Variants of a minibinder against an Echinicola DUF1572 domain-containing protein

The starting design was a 65-residue minibinder whose two helices, joined by a loop, lay against a helical face of a DUF1572 domain-containing protein from Echinicola. Nothing was tested at the bench, and all structures and effects on binding were computed.

Target sequence: MENNKLVIETIKHAVFRLEENNAKIVSCLEWLSEDEVWEKPNEASNSMGNLVLHLCGNLTQYLLSALGKRKDERDRDAEFSASKIMNKQALIEKLTATVGQCVDLLQSLDQNSLETKYTVQGYHYSGVGNVIHAVEHFAYHTGQIAFWTKILRRKDLGFYAGMNLNKKNEG

Starting binder sequence: QIDFGLTPEQSPIRRAVIVIAAFDKMIQRHQGGDDGDSEEYQRYRRAYREARRALAAEYKARRAR

This is the structural model for those sequences.
């Protein structure tokens, strides 16, 4: 069954953002020692290890469970109480596997799936609402991870090296 | 052919991580902002997706242990 162009573009861009952020986080974690991955910026902030686990939980709950009908077994509190429960490689593997499952799910969606309402974490969102949330939430924490990584390494991570980011839109 | 700087001493998992990080570096270099439609982007993306599948297999194996 053929999806309309808006649905195709929506799915394409959601996949694009998930894959891009997956790669950005892997790049960040590669720079860090095992201890730095679990280091908290301060008492009020979460470690990058916490954030990676949190991203996996959110993606699973909002996409794989809500839209993909997987049983919701998320333990959100455990994501933030964790400390040194897995090494850097295992975190990368978990995140990357979770993203892969989400990409496969997204590519199976149709217009009906995006229009249907789902109950997730007590909220009632359309499929597209859940997709936009998942993408937004992923990017938000990717930014936190990149920021903290840059502080720890005191370096530009090169995300936009060689780009003219001052380029203006043309009519 | 993309040169990811892989060596025979690297484990399959280490090689996969290197490829994923290289995809991020390519994204950083990619100018012009076409929805990832360039041939270069797609070559790197295919390598990234292969690496992702390798890591997914390892993750599944770890959960079974």
């Amino acid at each position: 069954m053929e999806n309309n162009k808006l649905v195709i573009e929506t799915i394409k861009h959601a996949v694009f953002r998930l894959e891009e952020n997956n790669a950005k986080i892997v790049s960040c974690l590669e720079w860090l020692s095992e201890d730095e991955v679990w280091e908290k910026p301060n008492e009020a902030s979460n470690s990058m290890g916490n954030l990676v686990l949190h991203l996996c939980g959110n993606l699973t709950q909002y996409l794989l469970s809500a839209l993909g009908k997987r049983k919701d077994e998320r333990d959100r509190d455990a994501e933030f109480s964790a400390s040194k429960i897995m090494n850097k490689q295992a975190l990368i593997e978990k995140l990357t596997a979770t993203v892969g499952q989400c990409v496969d799910l997204l590519q199976s969606l149709d217009q009906n799936s995006l229009e249907t309402k789902y109950t997730v974490q007590g909220y009632h969102y359309s499929g597209v609402g859940n997709v936009i949330h998942a993408v937004e939430h992923f990017a938000y924490h990717t930014g936190q991870i990149a920021f903290w990584t840059k502080i720890l390494r005191r370096k530009d991570l090169g995300f936009y090296a060689g780009m003219n980011l001052n380029k203006k839109n043309e009519g | 052919q993309i040169d990811f700087g892989l060596t025979p001493e690297q484990s399959p998992i280490r090689r996969a991580v290197i490829v994923i990080a290289a995809f991020d570096k390519m994204i950083q270099r990619h100018q012009g902002g076409d929805d990832g439609d360039s041939e270069e982007y797609q070559r790197y993306r295919r390598a990234y997706r292969e690496a992702r599948r390798a890591l997914a297999a390892e993750y599944k194996a770890r959960r079974a242990r």

The binder's first helix ran along the target from Glu19 to Glu30. Its loop reached target Lys12, and its second helix passed from target Phe16 and Glu19 across to the stretch between Glu93 and Gly100. Each mutant was built on the baseline, meaning the best design so far, and compared with it.

The first mutant carried Arg14Tyr, replacing a first-helix arginine that formed a salt bridge with target Glu30. Predicted affinity fell sharply, and the swap was dropped. The binder could no longer be placed reliably, so no contacts explained the result. The bulky ring may have mattered more than the lost charge.

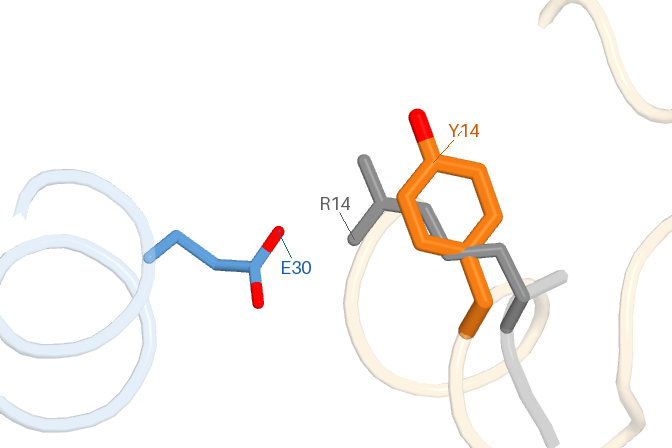
Arg14Tyr overlaid on the earlier pose near target Glu30, with the old side chain gray, the new one orange and target residues blue. Here and below, any dashes link polar atoms that lie close in one sampled model; a bond that most other predictions lack is treated as absent in the text.

Ile13Tyr and Gln28Glu came together in the first helix. Ile13 had rested on target Gln89, while Gln28 lay against target Phe159 and hydrogen-bonded to its backbone. The modelled interaction got much stronger, and this mutant became the baseline. Tyr13 hydrogen-bonded to target Glu30 and covered Gln89, Ile92 and Glu93, spanning two stretches of the target. Binder Glu28 and Asp24 both gained salt bridges to target Lys24, and binder Val17 met target Val26. Either the broader packing or the new charge pairs could have helped, and this mutant alone could not separate them.

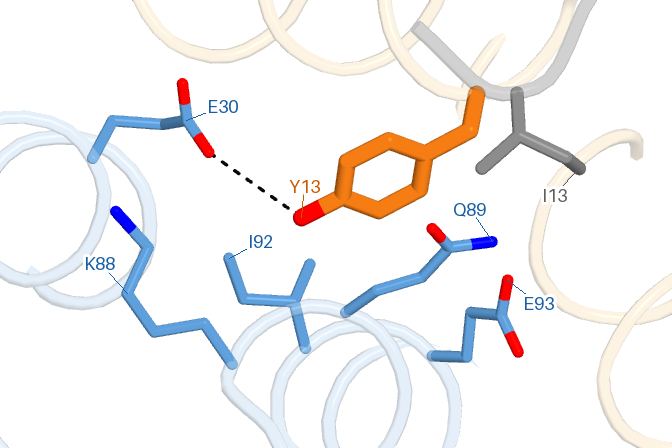
Ile13Tyr among target Glu30, Lys88, Gln89, Ile92 and Glu93.

Ile20Val shortened a first-helix side chain that sat against target Ala23 and Val26. The swap was expected to reduce affinity greatly and was not kept. No dependable bound arrangement emerged. Valine is just one carbon smaller, which suggested that this nonpolar patch needed the full reach of isoleucine.

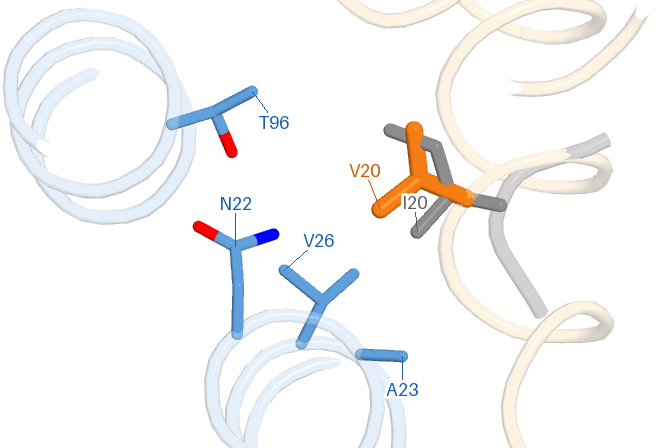
Ile20Val with target Asn22, Ala23, Val26 and Thr96.

Arg14Glu reversed the charge of the binder residue paired with target Glu30. Predicted affinity hardly moved, and the baseline stood. Glu14 made no lasting contact, while binder Arg62 picked up target Ala90. The salt bridge therefore looked dispensable, and the earlier loss more likely came from tyrosine itself.

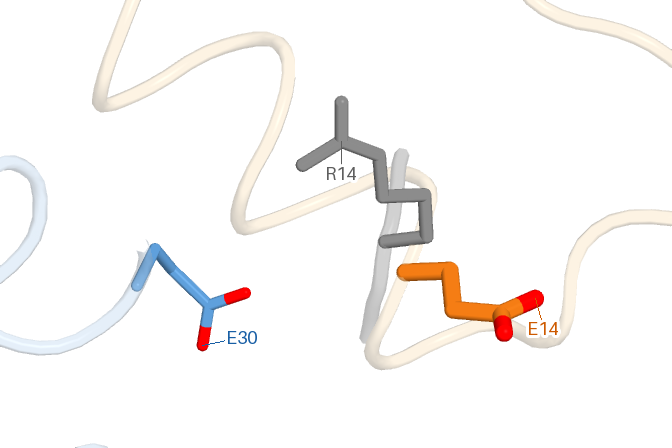
Arg14Glu beside target Glu30.

The next mutant combined Gly36Leu in the loop with Tyr59Ala in the second helix. Gly36 had no regular partner, whereas Tyr59 lay over target Glu93, Lys94 and Ala97 and hydrogen-bonded to Lys94. Predicted affinity rose, and both swaps were carried forward. Leu36 settled against target Lys12, His13 and Phe16, and binder Ile27 also reached Phe16. Ala59 retained only Glu93. Binder Tyr13 lost target Glu93 and binder Ala56 lost target Ala97, but binder Glu58 no longer sat near the like charge of Glu93. New nonpolar cover and less repulsion may have outweighed the losses, though neither swap was tried alone.

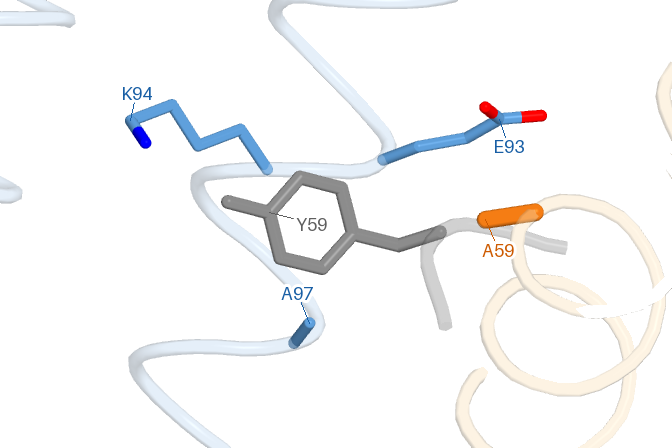
Tyr59Ala with target Glu93, Lys94 and Ala97.

Glu28Gln removed the binder charge that paired with target Lys24. The modelled interaction was about as strong as before, so Glu28 stayed. Gln28 found no steady partner, and the salt bridges from binder Asp24 to target Lys24 and from binder Arg49 to target Glu19 disappeared. These pairs apparently added little, which pointed to Tyr13 as the main source of the gain it had shared with Glu28.

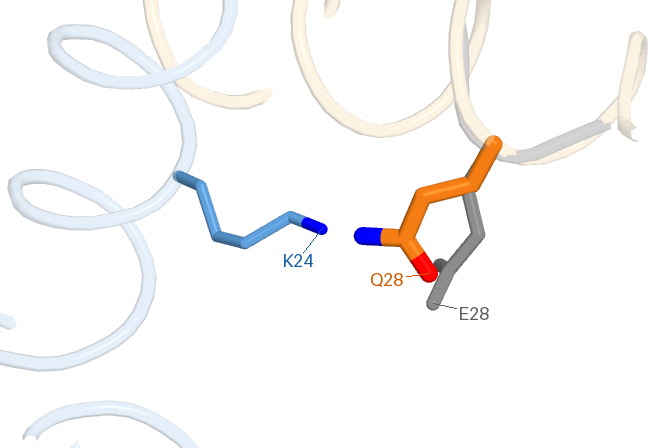
Glu28Gln next to target Lys24.

Arg52Tyr changed a second-helix residue that formed a salt bridge with target Glu19 and leaned on Thr96 and Gly100. A large drop in predicted affinity followed, and arginine was retained. Tyr52 still met Thr96 and Gly100 but could not supply the salt bridge. Binder Glu28 also lost target Lys24. New contacts from binder Arg45 to target Glu19 and binder Arg49 to target Asp104 did not compensate, so the site probably needed arginine's combination of length and positive charge.

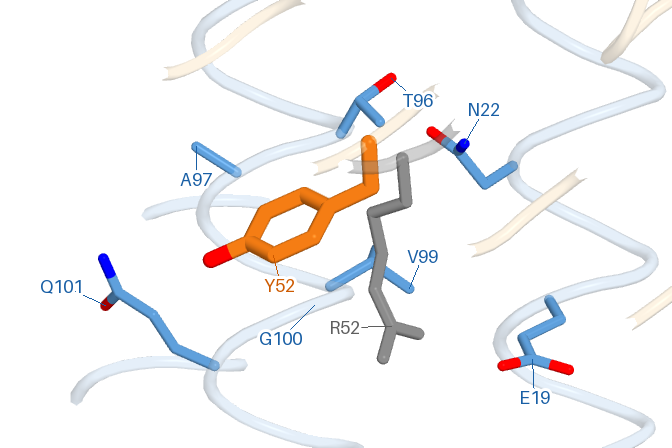
Arg52Tyr amid target Glu19, Asn22, Thr96 and Gly100.

Phe23Gly and Arg62Thr were made together. In the first helix, Phe23 had pressed against target Glu19, and in the second, Arg62 had paired with target Glu93. The modelled interaction got far weaker, and the mutant was set aside. Its position on the target was too uncertain to read contacts from. Glycine removes the ring and tends to loosen helices, while threonine removes the charge, so either could have been responsible.

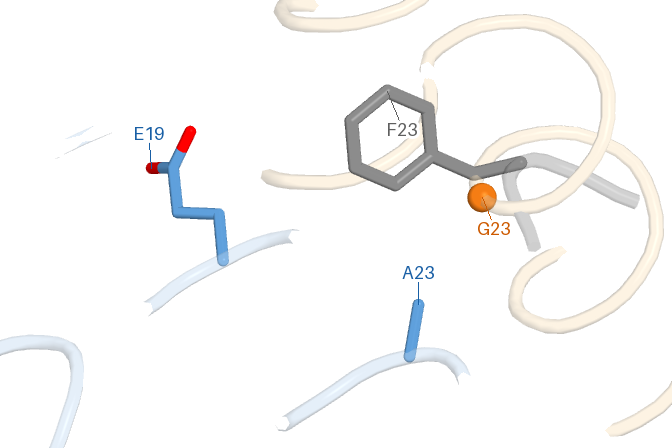
Phe23Gly with target Glu19 and Ala23.

Asp37Glu lengthened the loop residue that formed a salt bridge with target Lys12. Predicted affinity was essentially unchanged, and Asp37 remained. Glutamate made the same bridge, suggesting that the loop and the flexible lysine could accommodate either length.

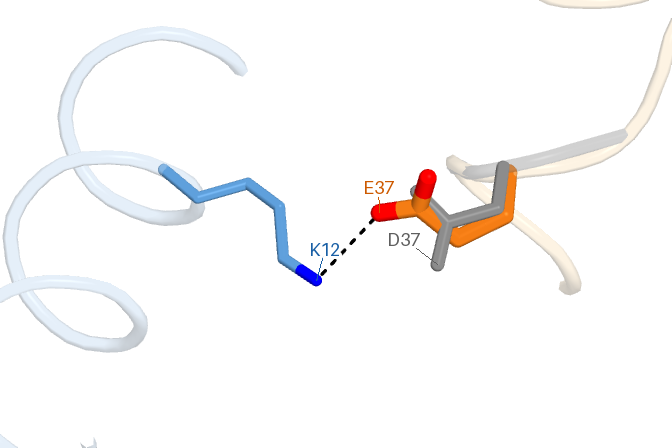
Asp37Glu near target Lys12, with the old binder overlaid on the new pose.

Ala21Tyr put a large ring where a first-helix alanine had only grazed target Ser27. It was expected to make little difference to affinity and was not adopted. Tyr21 did lie against Ser27, but covering a small polar side chain probably offered little reward.

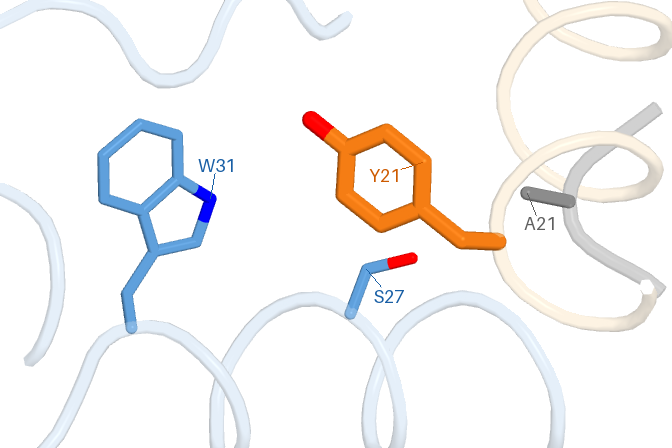
Ala21Tyr alongside target Ser27 and Trp31.

Tyr41Ala removed a second-helix ring that rested on target Phe16. Predicted affinity fell, leaving the baseline in place. Ala41 made no consistent contact, presumably because a methyl group was too short to cover the phenylalanine.

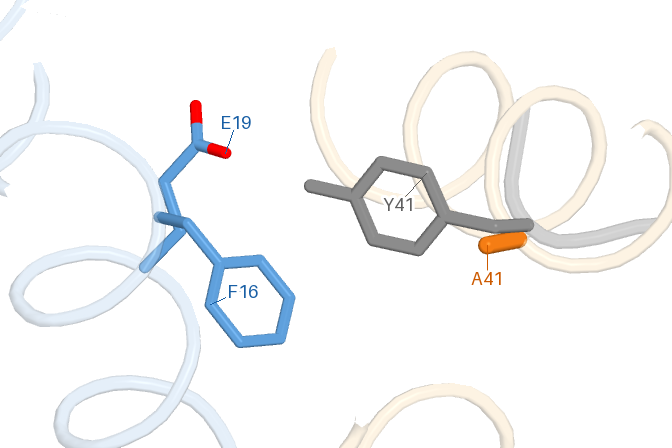
Tyr41Ala with target Phe16 and Glu19.

Asp34Pro altered a loop residue with no stable contact on the target. The modelled interaction got stronger, and Pro34 entered the baseline. Its ring lay against target Phe16, while binder Arg49 lost its salt bridge to target Glu19. Proline likely suited the aromatic surface better than a carboxylate did, and it may also have stiffened the loop.

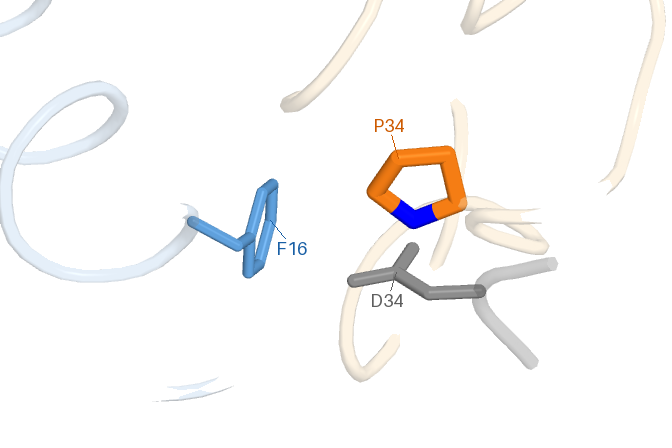
Asp34Pro by target Phe16, with the old binder overlaid on the new pose.

Tyr13Ala was paired with Tyr48Arg. Binder Tyr13 had hydrogen-bonded to target Glu30 and covered Gln89 and Ile92, while Tyr48, in the second helix, lay on target Glu19 and hydrogen-bonded to Asn22. Predicted affinity fell steeply, and both tyrosines were kept. No trustworthy complex was obtained. Each swap removed a ring that combined packing with a hydrogen bond, a plausible cause, but their shares of the loss were unknown.

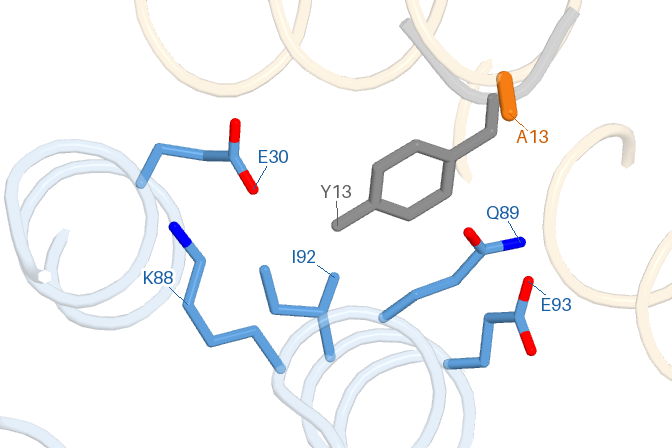
Tyr13Ala overlaid on the earlier pose, with target Glu30, Gln89 and Ile92.

Another mutant joined Glu28Gln to Gln31Pro. Binder Glu28 had paired with target Lys24, and Gln31, in the loop, had touched target Met163. The modelled interaction held roughly level, and neither swap was taken up. Gln28 only brushed Lys24 and Pro31 had no persistent partner, so both original contacts seemed peripheral.

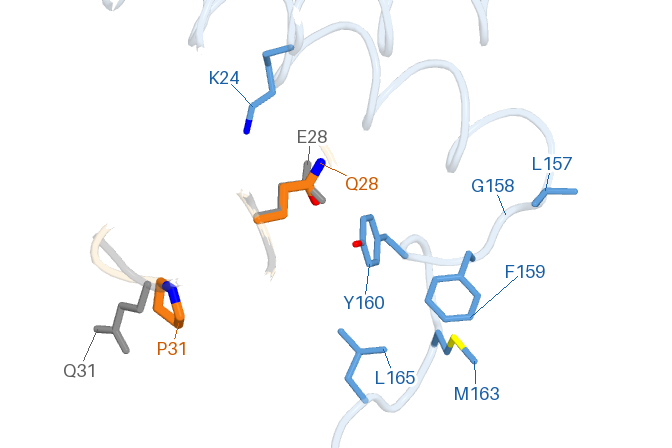
Glu28Gln and Gln31Pro with target Lys24, Phe159 and Met163.

Glu28Gln was then made alone on the baseline containing Pro34, again removing the charge opposite target Lys24. There was no appreciable change in predicted affinity, and the baseline stood. Gln28 made only glancing contact with the lysine. The salt bridge may have contributed little because water competed for both charges.

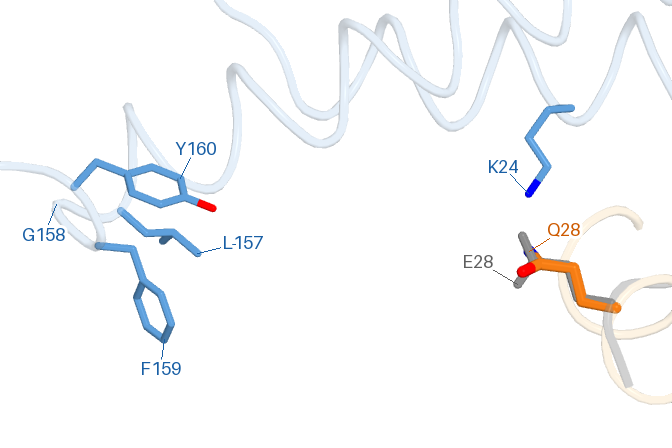
Glu28Gln with target Lys24 and Leu157 through Tyr160.

Tyr41Gln put a polar amide in place of the binder ring on target Phe16. This was expected to reduce affinity substantially, and Tyr41 stayed. Gln41 scarcely reached Phe16, although binder Arg49 regained its bridge to target Glu19. Together with the alanine result, this suggested that the position needed a broad aromatic face.

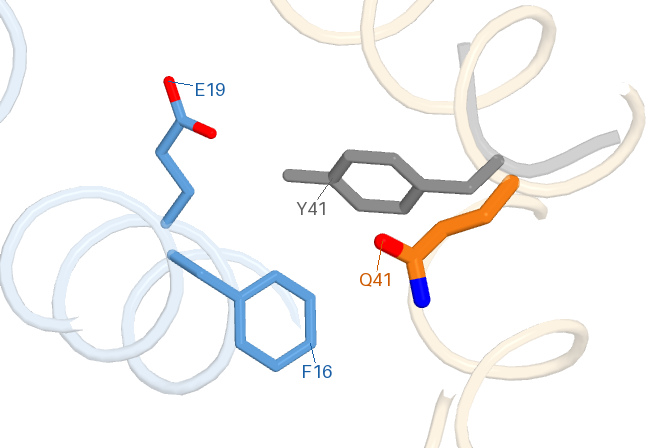
Tyr41Gln facing target Phe16 and Glu19.

Glu28Gln was next combined with Leu55Tyr. Binder Glu28 had bridged to target Lys24, and Leu55, in the second helix, had nestled against target Glu93 and Thr96. The modelled interaction weakened, and the pair was discarded. Gln28 had no steady contact. Tyr55 kept Glu93 and hydrogen-bonded to the backbone of target Gln89, but left Thr96. Binder Arg45 met target Glu19, and binder Arg53 paired with target Asp104. Since Glu28Gln alone had been neutral, a poorer fit of tyrosine at Thr96 was the likelier cause.

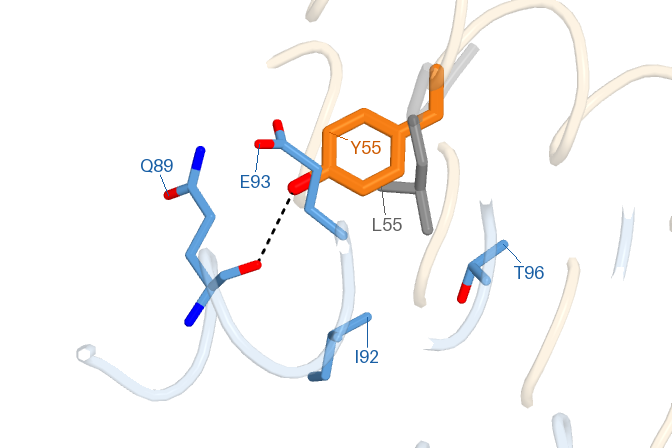
Leu55Tyr among target Gln89, Ile92, Glu93 and Thr96.

Ala56Val enlarged a second-helix residue that had no lasting target contact in the baseline. The swap was expected to enhance affinity and was carried forward. Val56 reached target Thr96 and Ala97, its extra methyl groups probably filling a small gap beside these short side chains.

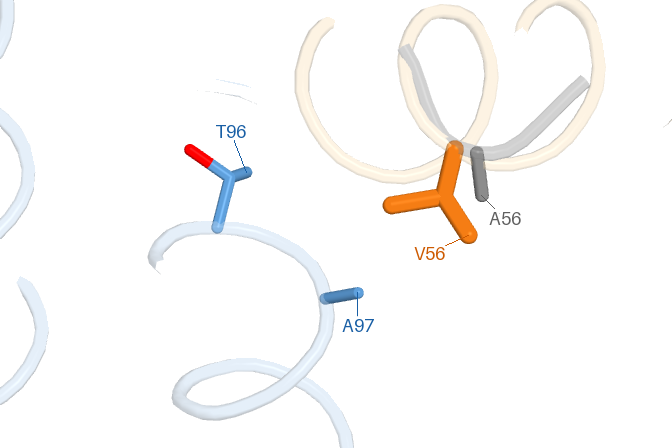
Ala56Val with target Thr96 and Ala97.

Arg14Leu and Arg49Val replaced an arginine in each binder helix. Arg14 had paired with target Glu30, while Arg49 had only skimmed target Glu19 and Gln107. Predicted affinity stayed about the same, and the baseline was retained. Leu14 had no regular partner, and Val49 lightly touched Glu19. Binder Tyr13 gained packing against Glu30, and the backbone of binder Gly32 lost a hydrogen bond to target Arg17. Neither arginine appeared essential.

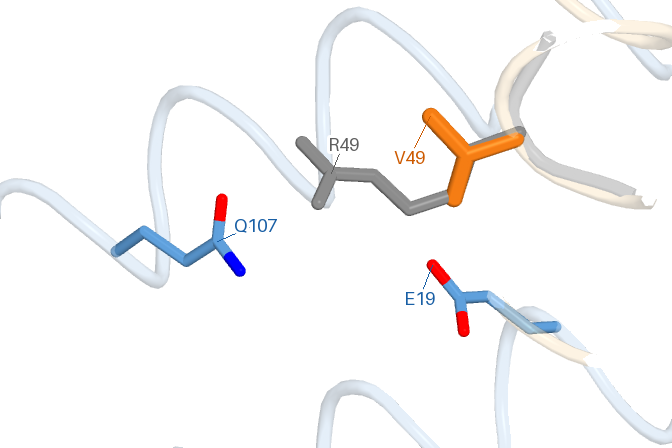
Arg49Val near target Glu19 and Gln107.

The best design overall carried Ile13Tyr, Gln28Glu, Asp34Pro, Gly36Leu, Ala56Val and Tyr59Ala. Its predicted affinity was far above that of the start, and its interface was modelled with confidence.

Final binder sequence: QIDFGLTPEQSPYRRAVIVIAAFDKMIERHQGGPDLDSEEYQRYRRAYREARRALVAEAKARRAR

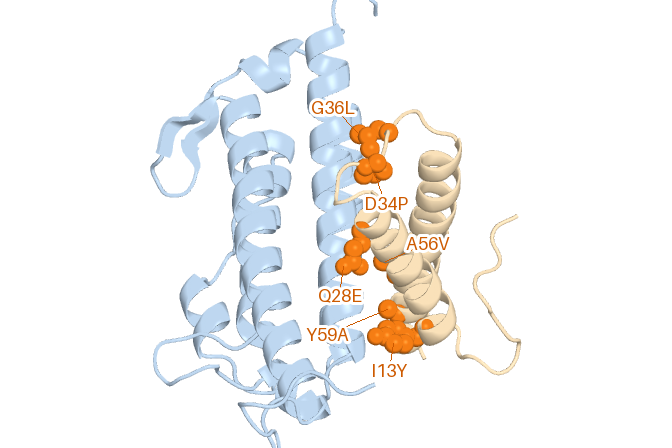
The whole final complex, with the target pale blue, the binder pale orange and side chains that differ from the start as orange spheres.

Against this target, the predictions favored close nonpolar packing supported by a few polar contacts. Target Phe16 was best covered by an aromatic residue at binder position 41 and proline at 34, with Leu36 alongside, though that leucine was never tested alone. The patch at target Ala23 and Val26 preferred isoleucine at binder position 20. Around target Thr96, medium-sized aliphatic residues suited the binder, with leucine at 55 and valine at 56. Tyrosine at 13 and arginine at 52 each linked two stretches of the target, pairing their packing with a polar bond to target Glu30 or Glu19, respectively. Binder Phe23, Tyr48 and Arg62 seemed worth preserving, although the evidence came only from paired swaps.

The predictions disfavored shortening binder Ile20, removing the ring at 41, and placing tyrosine at 14, 52 or, probably, 55. They were largely indifferent to the salt bridges from binder positions 14 and 28, the length of the acid at 37, and added bulk at 21. Extra contacts were favored mainly where the side chain matched the size and chemistry of the target surface beneath it.